The target is a bacterial heme-binding protein.

Target sequence: MNFKKAVQYLEAAKSIGEEQGVQVSVAVLDAAGHLVLVARGKEEAWHGPYMAIGKARLAAAFRKPTSELMEQWKDRPMFGQSLTEIIPGGVTLNKGGFPIFEDGVCIGALGIGGGSPDIDHDIALKTVNSLVKSP

Starting antibody Fv, with VH and VL each numbered sequentially: VH: QVQLVESGGGVVQPGRSLRLSCAASGFTFSKINMHWVRQTPDRGLEWVAIIYSIGNAKFYADSVKGRFTISRDNYKNTLYLQMNSLRAEDTAVYFCARKNKKPGQAIGFAYWGQGTLVTVSS VL: DIQMTQSPSTLSASVGDRVTITCRASQSIEELFAWYQQKPGKAPKLLIYKASNLQTGVPSRFSGSGSGTEFTLTISGLQPDDFVTYYCLQSLIDETFGQGTKVEIK

A model of the two together, with the target as the first chain:
């Protein structure tokens, strides 16, 4: 994941979010969970960038959408809560985080905030699918 | 002021191909996401596809996925729908449409073309 | 995936009547919902966007309400031009129209 590719994810996420009336906060991380790019959605939503980073960090750590992790851990809430203490920088256990794969290898993760959990999930899913490389 | 004009409809046999065009004017086409919607008397309105202003992002209804391709030419202000492997159930009036770009008005197709009829029959 | 059930399919009324059309979603779609009017041979016309907001140029006799799974279009004081077909639309994940409601003169 480099900056040029992260900008493509940002632009796609903003365009897709506009179709649902959402000014998205967007975070793009590399495979190691380090920040490559973050953008605030609504100006007054100063927390949006941090929530987006936390979603992307969680998706990068487990190579799974945060929606799947929520379902996987629904009966283990104390485990889910403990991850904020274990994973450096913190994580956000909420819908809207997706890993990004190229040729079966995770190259990074995307985090989306600014809508409801289902809307954030949909925007993130469409964004990662819009930039899927051919084999 | 905003104007969308479809063309390219006609009568074709099953299995054949057809390309629809939608000429756009009165707005900055390159910054607007564009959709195709079709309609039959018996099945009503059915969303077909979207192409985002970025140009990479495209999504299709399951009924047309793999057979139809949405595309755009931002220099000609034209939206396209390439329809391959046409079936009788693809018979419909095809509209191009866009949503309002103004803040808080993005839900719902505010602008439509007049439609172009595609008939698939043997 | 999301089913939109519009009721009634046909509605008989007189000029001046108040009528209500309902759409029900198979799951919550929040306020990502719109209402359309369509005259024969014409493209659909947007009436209500985001569940309750009146589109520019639409008469105030049209109003929309609802969120989540149930939405209503109300026409207060039907005019002769209102005896046409109405459609709802959800825009949460994808775009799904209701099957339509034809408003007929009694």
């Amino acid at each position: 994941m480099n900056f040029k590719k992260a900008v493509q994810y940002l632009e796609a996420a903003k365009s897709i979010g506009e179709e649902q009336g959402v000014q998205v906060s967007v975070a793009v991380l590399d495979a190691a969970g380090h920040l490559v790019l973050v953008a605030r959605g609504k100006e007054e939503a100063w927390h949006g960038p941090y929530m987006a980073i936390g979603k992307a960090r969680l998706a990068a750590a487990f190579r799974k959408p945060t929606s799947e992790l929520m379902e996987q851990w629904k009966d283990r809430p104390m485990f889910g809560q403990s991850l904020t203490e274990i994973i450096p920088g913190g994580v956000t256990l909420n819908k809207g985080g997706f890993p990004i794969f190229e040729d079966g290898v995770c190259i990074g993760a995307l985090g989306i905030g600014g809508g409801s959990p289902d809307i954030d999930h949909d925007i993130a899913l469409k964004t990662v699918n819009s930039l899927v490389k051919s084999p | 002021q905003v104007q969308l004009v479809e063309s390219g409809g006609g009568v074709v046999q099953p299995g054949r191909s057809l390309r629809l065009s939608c000429a756009a004017s009165g707005f900055t086409f390159s910054k607007i996401n564009m959709h195709w919607v079709r309609q039959t008397p018996d099945r009503g309105l059915e969303w077909v596809a979207i192409i985002y202003s970025i140009g990479n992002a495209k999504f299709y209804a399951d009924s047309v996925k793999g057979r139809f391709t949405i595309s755009r030419d931002n220099y000609k202000n034209t939206l396209y729908l390439q329809m391959n492997s046409l079936r009788a159930e693809d018979t419909a009036v095809y509209f191009c449409a866009r949503k309002n770009k103004k803040p808080g008005q993005a839900i719902g197709f505010a602008y439509w073309g007049q439609g172009t009829l595609v008939t698939v029959s043997s | 995936d999301i089913q939109m059930t519009q009721s009634p399919s046909t509605l008989s009324a007189s000029v001046g009547d108040r009528v209500t059309i309902t759409c029900r979603a198979s799951q919550s779609i929040e306020e990502l919902f719109a209402w359309y009017q369509q005259k024969p041979g014409k493209a659909p016309k947007l009436l209500i966007y985001k569940a309750s907001n009146l589109q520019t140029g639409v008469p105030s006799r049209f109003s929309g309400s609802g969120s989540g799974t149930e939405f209503t279009l109300t026409i207060s004081g039907l005019q002769p031009d209102d005896f046409v077909t109405y459609y709802c639309l959800q825009s949460l994940i994808d775009e799904t129209f209701g099957q339509g409601t034809k408003v007929e003169i009694k």

All structures and binding effects here are model predictions, and experiments might show otherwise.

What VH Ala57 to Leu does to predicted binding is strengthen it. In CDR-H2, alanine reaches only the target's Ser130, whereas leucine also packs against Ala12 and Ile16. Covering this nonpolar helical surface probably outweighs the accompanying loss of the hydrogen bonds from VH Asn33 to target Ser15 and the contact between VH Ile54 and target Glu11. This candidate becomes the running best.

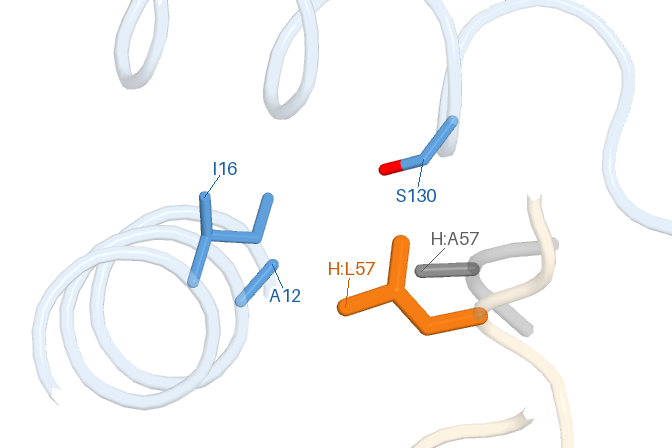
VH Ala57 to Leu, with the old side chain in gray, the new one in orange, and target Ala12, Ile16 and Ser130 in blue. In every panel, a dashed line is a polar contact in that particular model; the text goes by what most predictions agree on, which may be fewer bonds.

With VH Tyr52 to Trp, the antibody is predicted to bind far worse. This CDR-H2 tyrosine lies against the target's Ser15, Ile16 and Glu19. The tryptophan candidate has no reliable modelled pose, so crowding by the larger ring is only a conjecture.

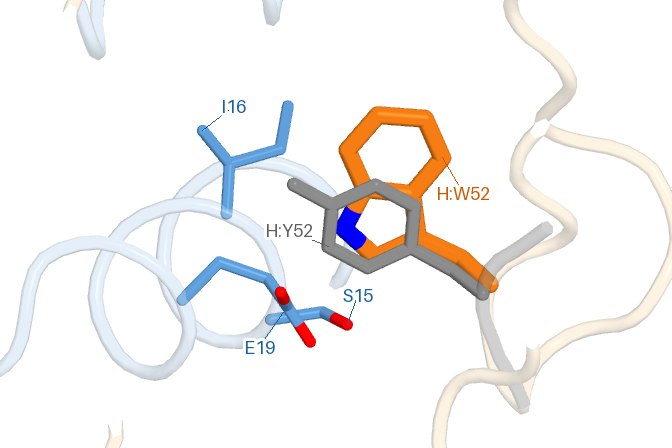
VH Tyr52 to Trp, with target Ser15, Ile16 and Glu19.

Consider VH Tyr52 to Glu, which sharply worsens predicted binding. Again the complex cannot be modelled with confidence. Glutamate would remove the ring and bring a negative charge near the target's Glu19. Taken together, the two substitutions suggest that the site depends on tyrosine's particular size and shape.

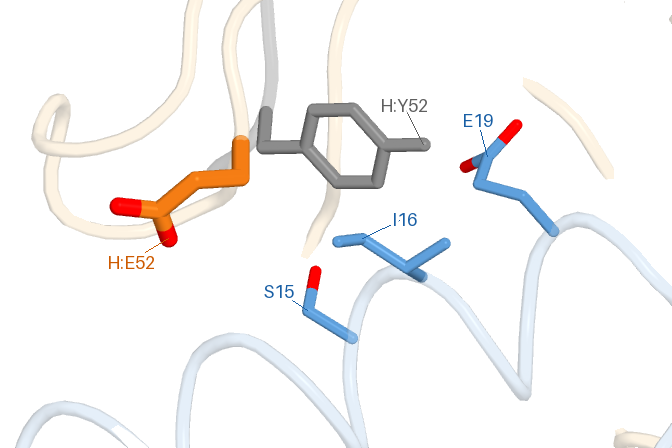
VH Tyr52 to Glu, with target Ser15, Ile16 and Glu19.

VL Glu95 to Tyr, compared with the running best, is predicted to enhance affinity. The original CDR-L3 carboxylate sits close to the like-charged target Glu19, and tyrosine replaces this likely repulsion with a hydrogen bond. VL Asp94 also gains a salt bridge to target Lys126, and VH Phe59 reaches target Ser130. In exchange, VH Ile107 loses its packing on target Gln20, and VL Ile93 its backbone hydrogen bond to Lys126. The substitution is carried forward.

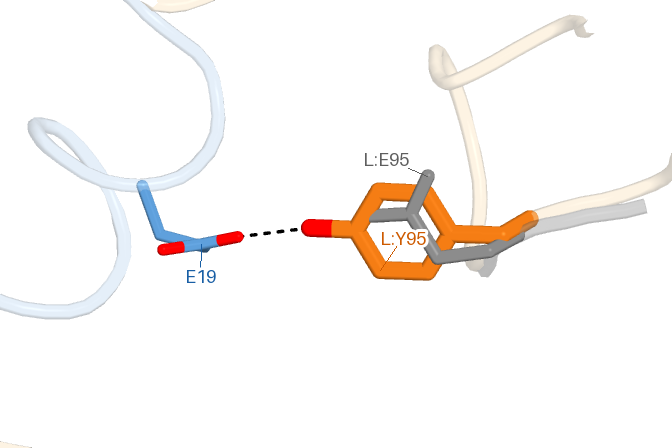
VL Glu95 to Tyr, with target Glu19.

For VL Ser91 to Gly, the computed effect on binding is about neutral. Both residues merely graze the target's Gln20 from CDR-L3, so the serine hydroxyl appears to contribute little. Serine is retained.

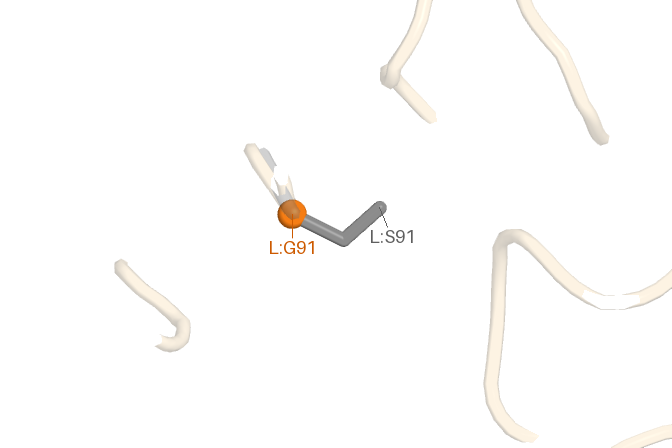
VL Ser91 to Gly, with no target residue near enough to be drawn.

What VH Ile54 to Trp does to modelled binding is weaken it. From CDR-H2, isoleucine rests on the target's Ser15, while tryptophan lies against Gln8, Glu11 and Ala12 instead. Meanwhile VH Phe59 loses target Ile16 and Ser130, and the salt bridge from VL Asp94 to target Lys126 breaks. The bulky ring seems to win its new contacts by disturbing more useful ones.

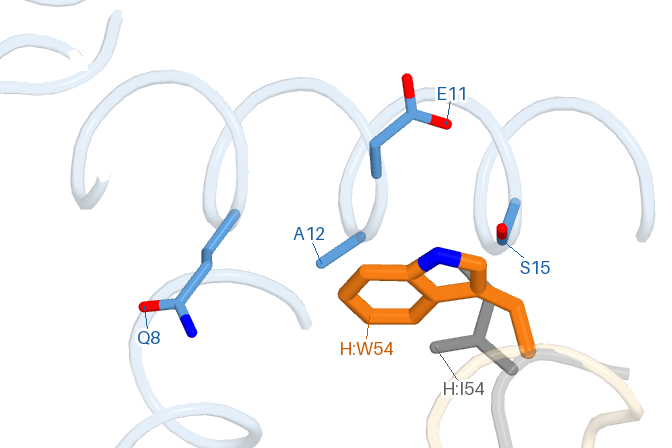
VH Ile54 to Trp, with target Gln8, Glu11, Ala12 and Ser15.

The VH Phe59 to Met candidate is expected to bind the target worse. This CDR-H2 phenylalanine spans the target's Ile16, Lys126 and Ser130, but methionine only brushes Lys126. VH Tyr52 also loses target Ser15, and the VL Asp94 salt bridge disappears. A flexible chain apparently cannot replace the broad, rigid face of the ring.

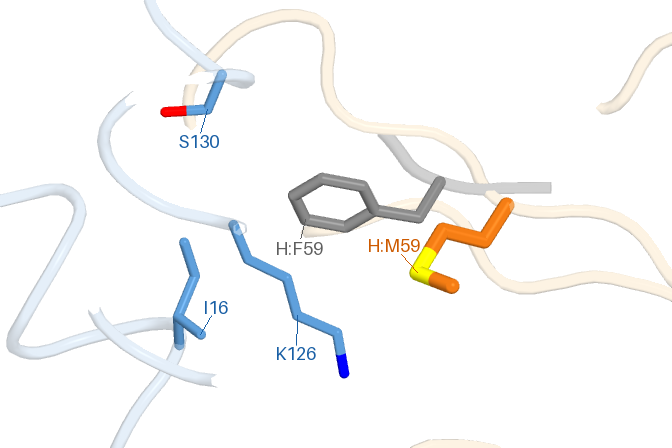
VH Phe59 to Met, with target Ile16, Lys126 and Ser130.

Now take VH Phe59 to Leu, which greatly worsens predicted binding. Leucine packs on the target's Lys126 but misses Ile16 and Ser130. VL Ile93 recovers its backbone hydrogen bond to Lys126, while VL Asp94 loses its salt bridge. Both aliphatic replacements suggest that hydrophobicity alone is insufficient here, although the contacts do not explain why leucine fares worse than methionine.

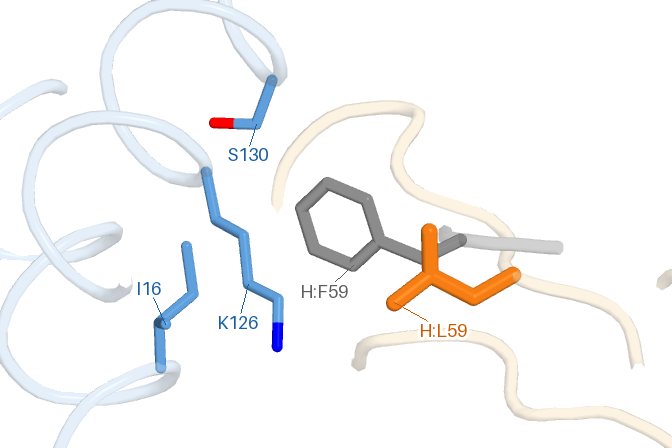
VH Phe59 to Leu, with target Ile16, Lys126 and Ser130.

VH Ile50 to Phe, relative to the running best, is predicted to reduce affinity severely. Isoleucine packs against the target's Glu19 from CDR-H2, and phenylalanine yields no dependable pose. Several antibody side chains converge on this glutamate, and there may be no room for a ring at this position.

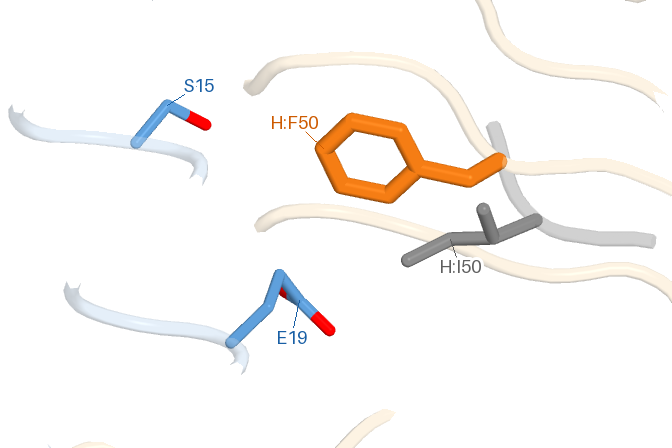
VH Ile50 to Phe, with target Ser15 and Glu19.

For VH Ile107 to Val, the modelled effect is essentially neutral. In the running best this CDR-H3 isoleucine scarcely meets the target's Gln20, and valine makes no persistent target contact. Trimming such a peripheral side chain seems to cost little, and isoleucine stays.

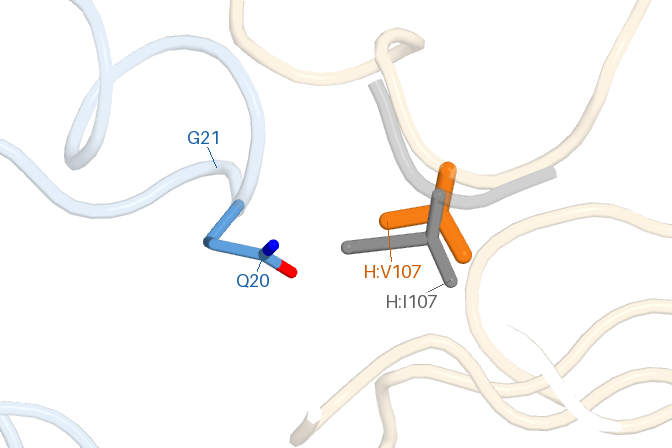
VH Ile107 to Val, with target Gln20 and Gly21.

What VH Asn33 to Ser does to predicted binding is weaken it greatly. Both residues hydrogen-bond to the target's Glu19 from CDR-H1, and the candidate even adds packing between VH Pro103 and target Gly21. The contacts therefore leave the loss unexplained, and show that preserving a hydrogen bond does not guarantee an equivalent design.

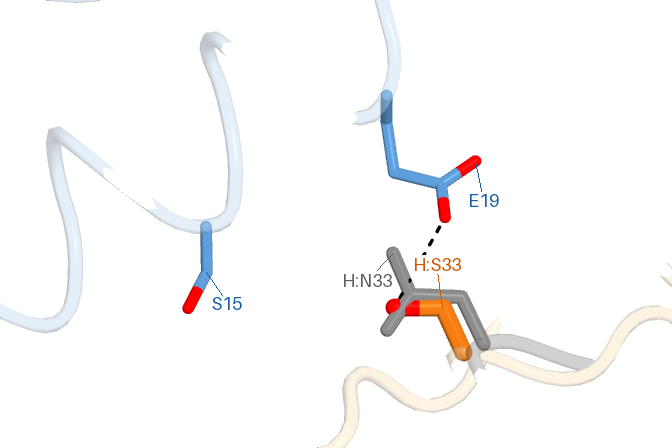
VH Asn33 to Ser, with target Ser15 and Glu19.

With VH Ile50 to Thr, the antibody is expected to bind far worse. The smaller, more polar threonine does not maintain isoleucine's contact with the target's Glu19. Read alongside the phenylalanine result, this suggests a space that must be filled closely by a medium-sized nonpolar side chain.

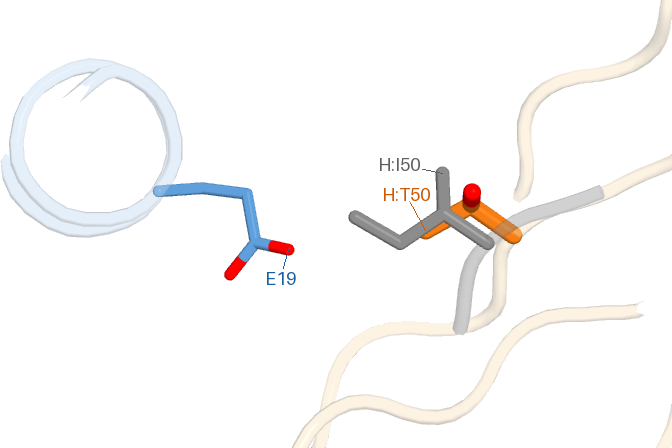
VH Ile50 to Thr, with target Glu19.

Consider VH Leu57 to Phe, which worsens computed binding by a wide margin. In the running best, leucine covers the target's Ala12 and Ile16. Phenylalanine keeps Ala12 but trades Ile16 for Ser130 and Leu131. VH Phe59 also loses Ile16, and the VL Asp94 salt bridge to target Lys126 gives way to the backbone hydrogen bond from VL Ile93. Leucine thus appears large enough to reach Ile16, unlike alanine, yet compact enough to leave its neighbors in place.

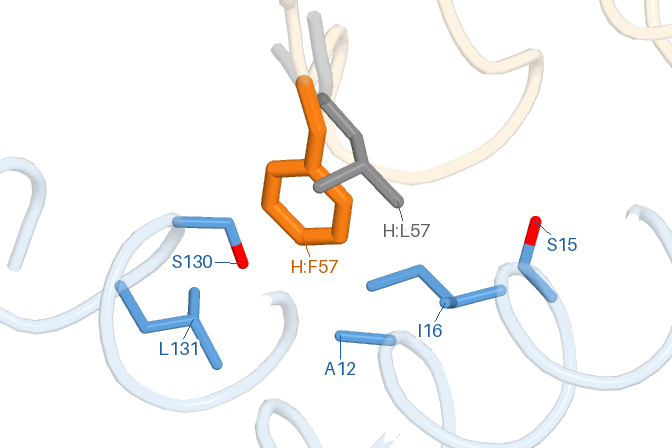
VH Leu57 to Phe, with target Ala12, Ser15, Ile16, Ser130 and Leu131.

VH His35 to Phe, compared with the running best, is predicted to reduce affinity. The CDR-H1 histidine hydrogen-bonds to the target's Glu19, whereas phenylalanine can only pack against it. Enclosing a carboxylate while removing one of its polar partners is generally costly, which probably accounts for the decline.

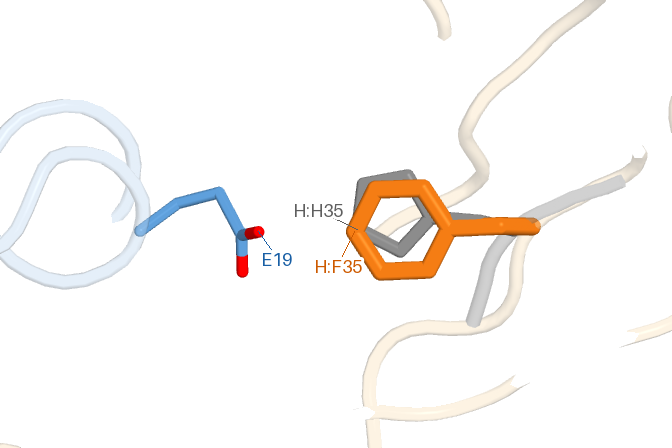
VH His35 to Phe, with target Glu19.

For VL Leu32 to Phe, the predicted effect on binding is favorable. From CDR-L1, leucine contacts the target's Ile119, and phenylalanine extends to Val22 as well, plausibly burying more nonpolar surface. VH Asn33 gains packing on target Glu19, and VL Ser91 a backbone hydrogen bond to target Gln20. Against this, VL Asp94 approaches the like-charged target Asp122, VH Phe59 loses target Ser130, and VL Tyr95 no longer hydrogen-bonds to Glu19, bonding to Gln20 instead. The substitution is kept.

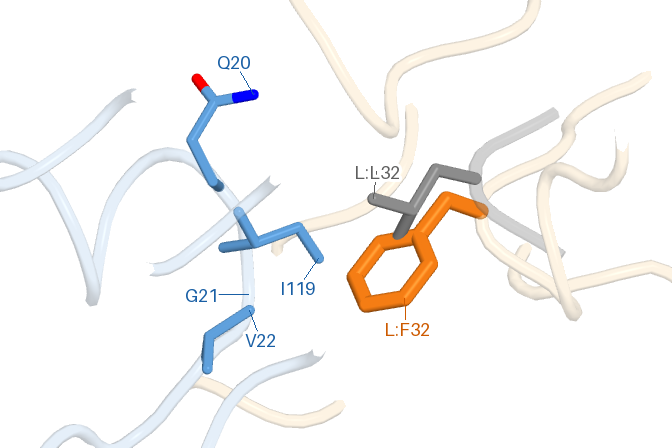
VL Leu32 to Phe, with target Gln20, Gly21, Val22 and Ile119.

The best design overall combines VH Ala57 to Leu, VL Glu95 to Tyr and VL Leu32 to Phe. It has a confidently modelled interface and is predicted to bind far better than the starting antibody.

Its sequence is: VH: QVQLVESGGGVVQPGRSLRLSCAASGFTFSKINMHWVRQTPDRGLEWVAIIYSIGNLKFYADSVKGRFTISRDNYKNTLYLQMNSLRAEDTAVYFCARKNKKPGQAIGFAYWGQGTLVTVSS VL: DIQMTQSPSTLSASVGDRVTITCRASQSIEEFFAWYQQKPGKAPKLLIYKASNLQTGVPSRFSGSGSGTEFTLTISGLQPDDFVTYYCLQSLIDYTFGQGTKVEIK

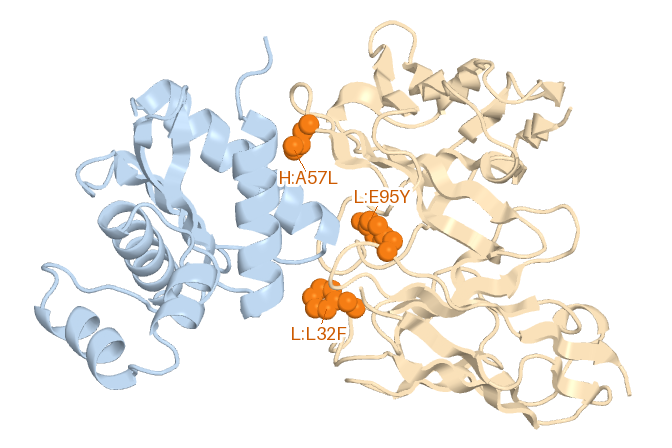
The final complex, with the target in pale blue, the antibody in pale orange, and the side chains that differ from the start as orange spheres.

For this target, the predictions favor a closely fitted site around its Glu19. VH Asn33 and His35 supply hydrogen bonds, VH Lys99 supplies a salt bridge, and VH Ile50 and Tyr52 provide packing. Nearby, at VL position 95, neutral tyrosine is preferred to an acid. The target's nonpolar surface is best served by leucine at VH 57 over Ala12 and Ile16, phenylalanine at VH 59 across Ile16 and Lys126, and phenylalanine at VL 32 over Val22 and Ile119. The salt bridge from VL Asp94 to target Lys126 may also be worth preserving, since several weaker candidates lose it.

The predictions disfavor negative charge near the target's Glu19, larger aromatic side chains at VH 50, 52, 54 and 57, and replacing the VH Phe59 ring with methionine or leucine. They also argue against shrinking VH Asn33 or Ile50 and against removing the hydrogen bond of VH His35. The side chains of VL Ser91 and VH Ile107 tolerate trimming, but with no predicted gain.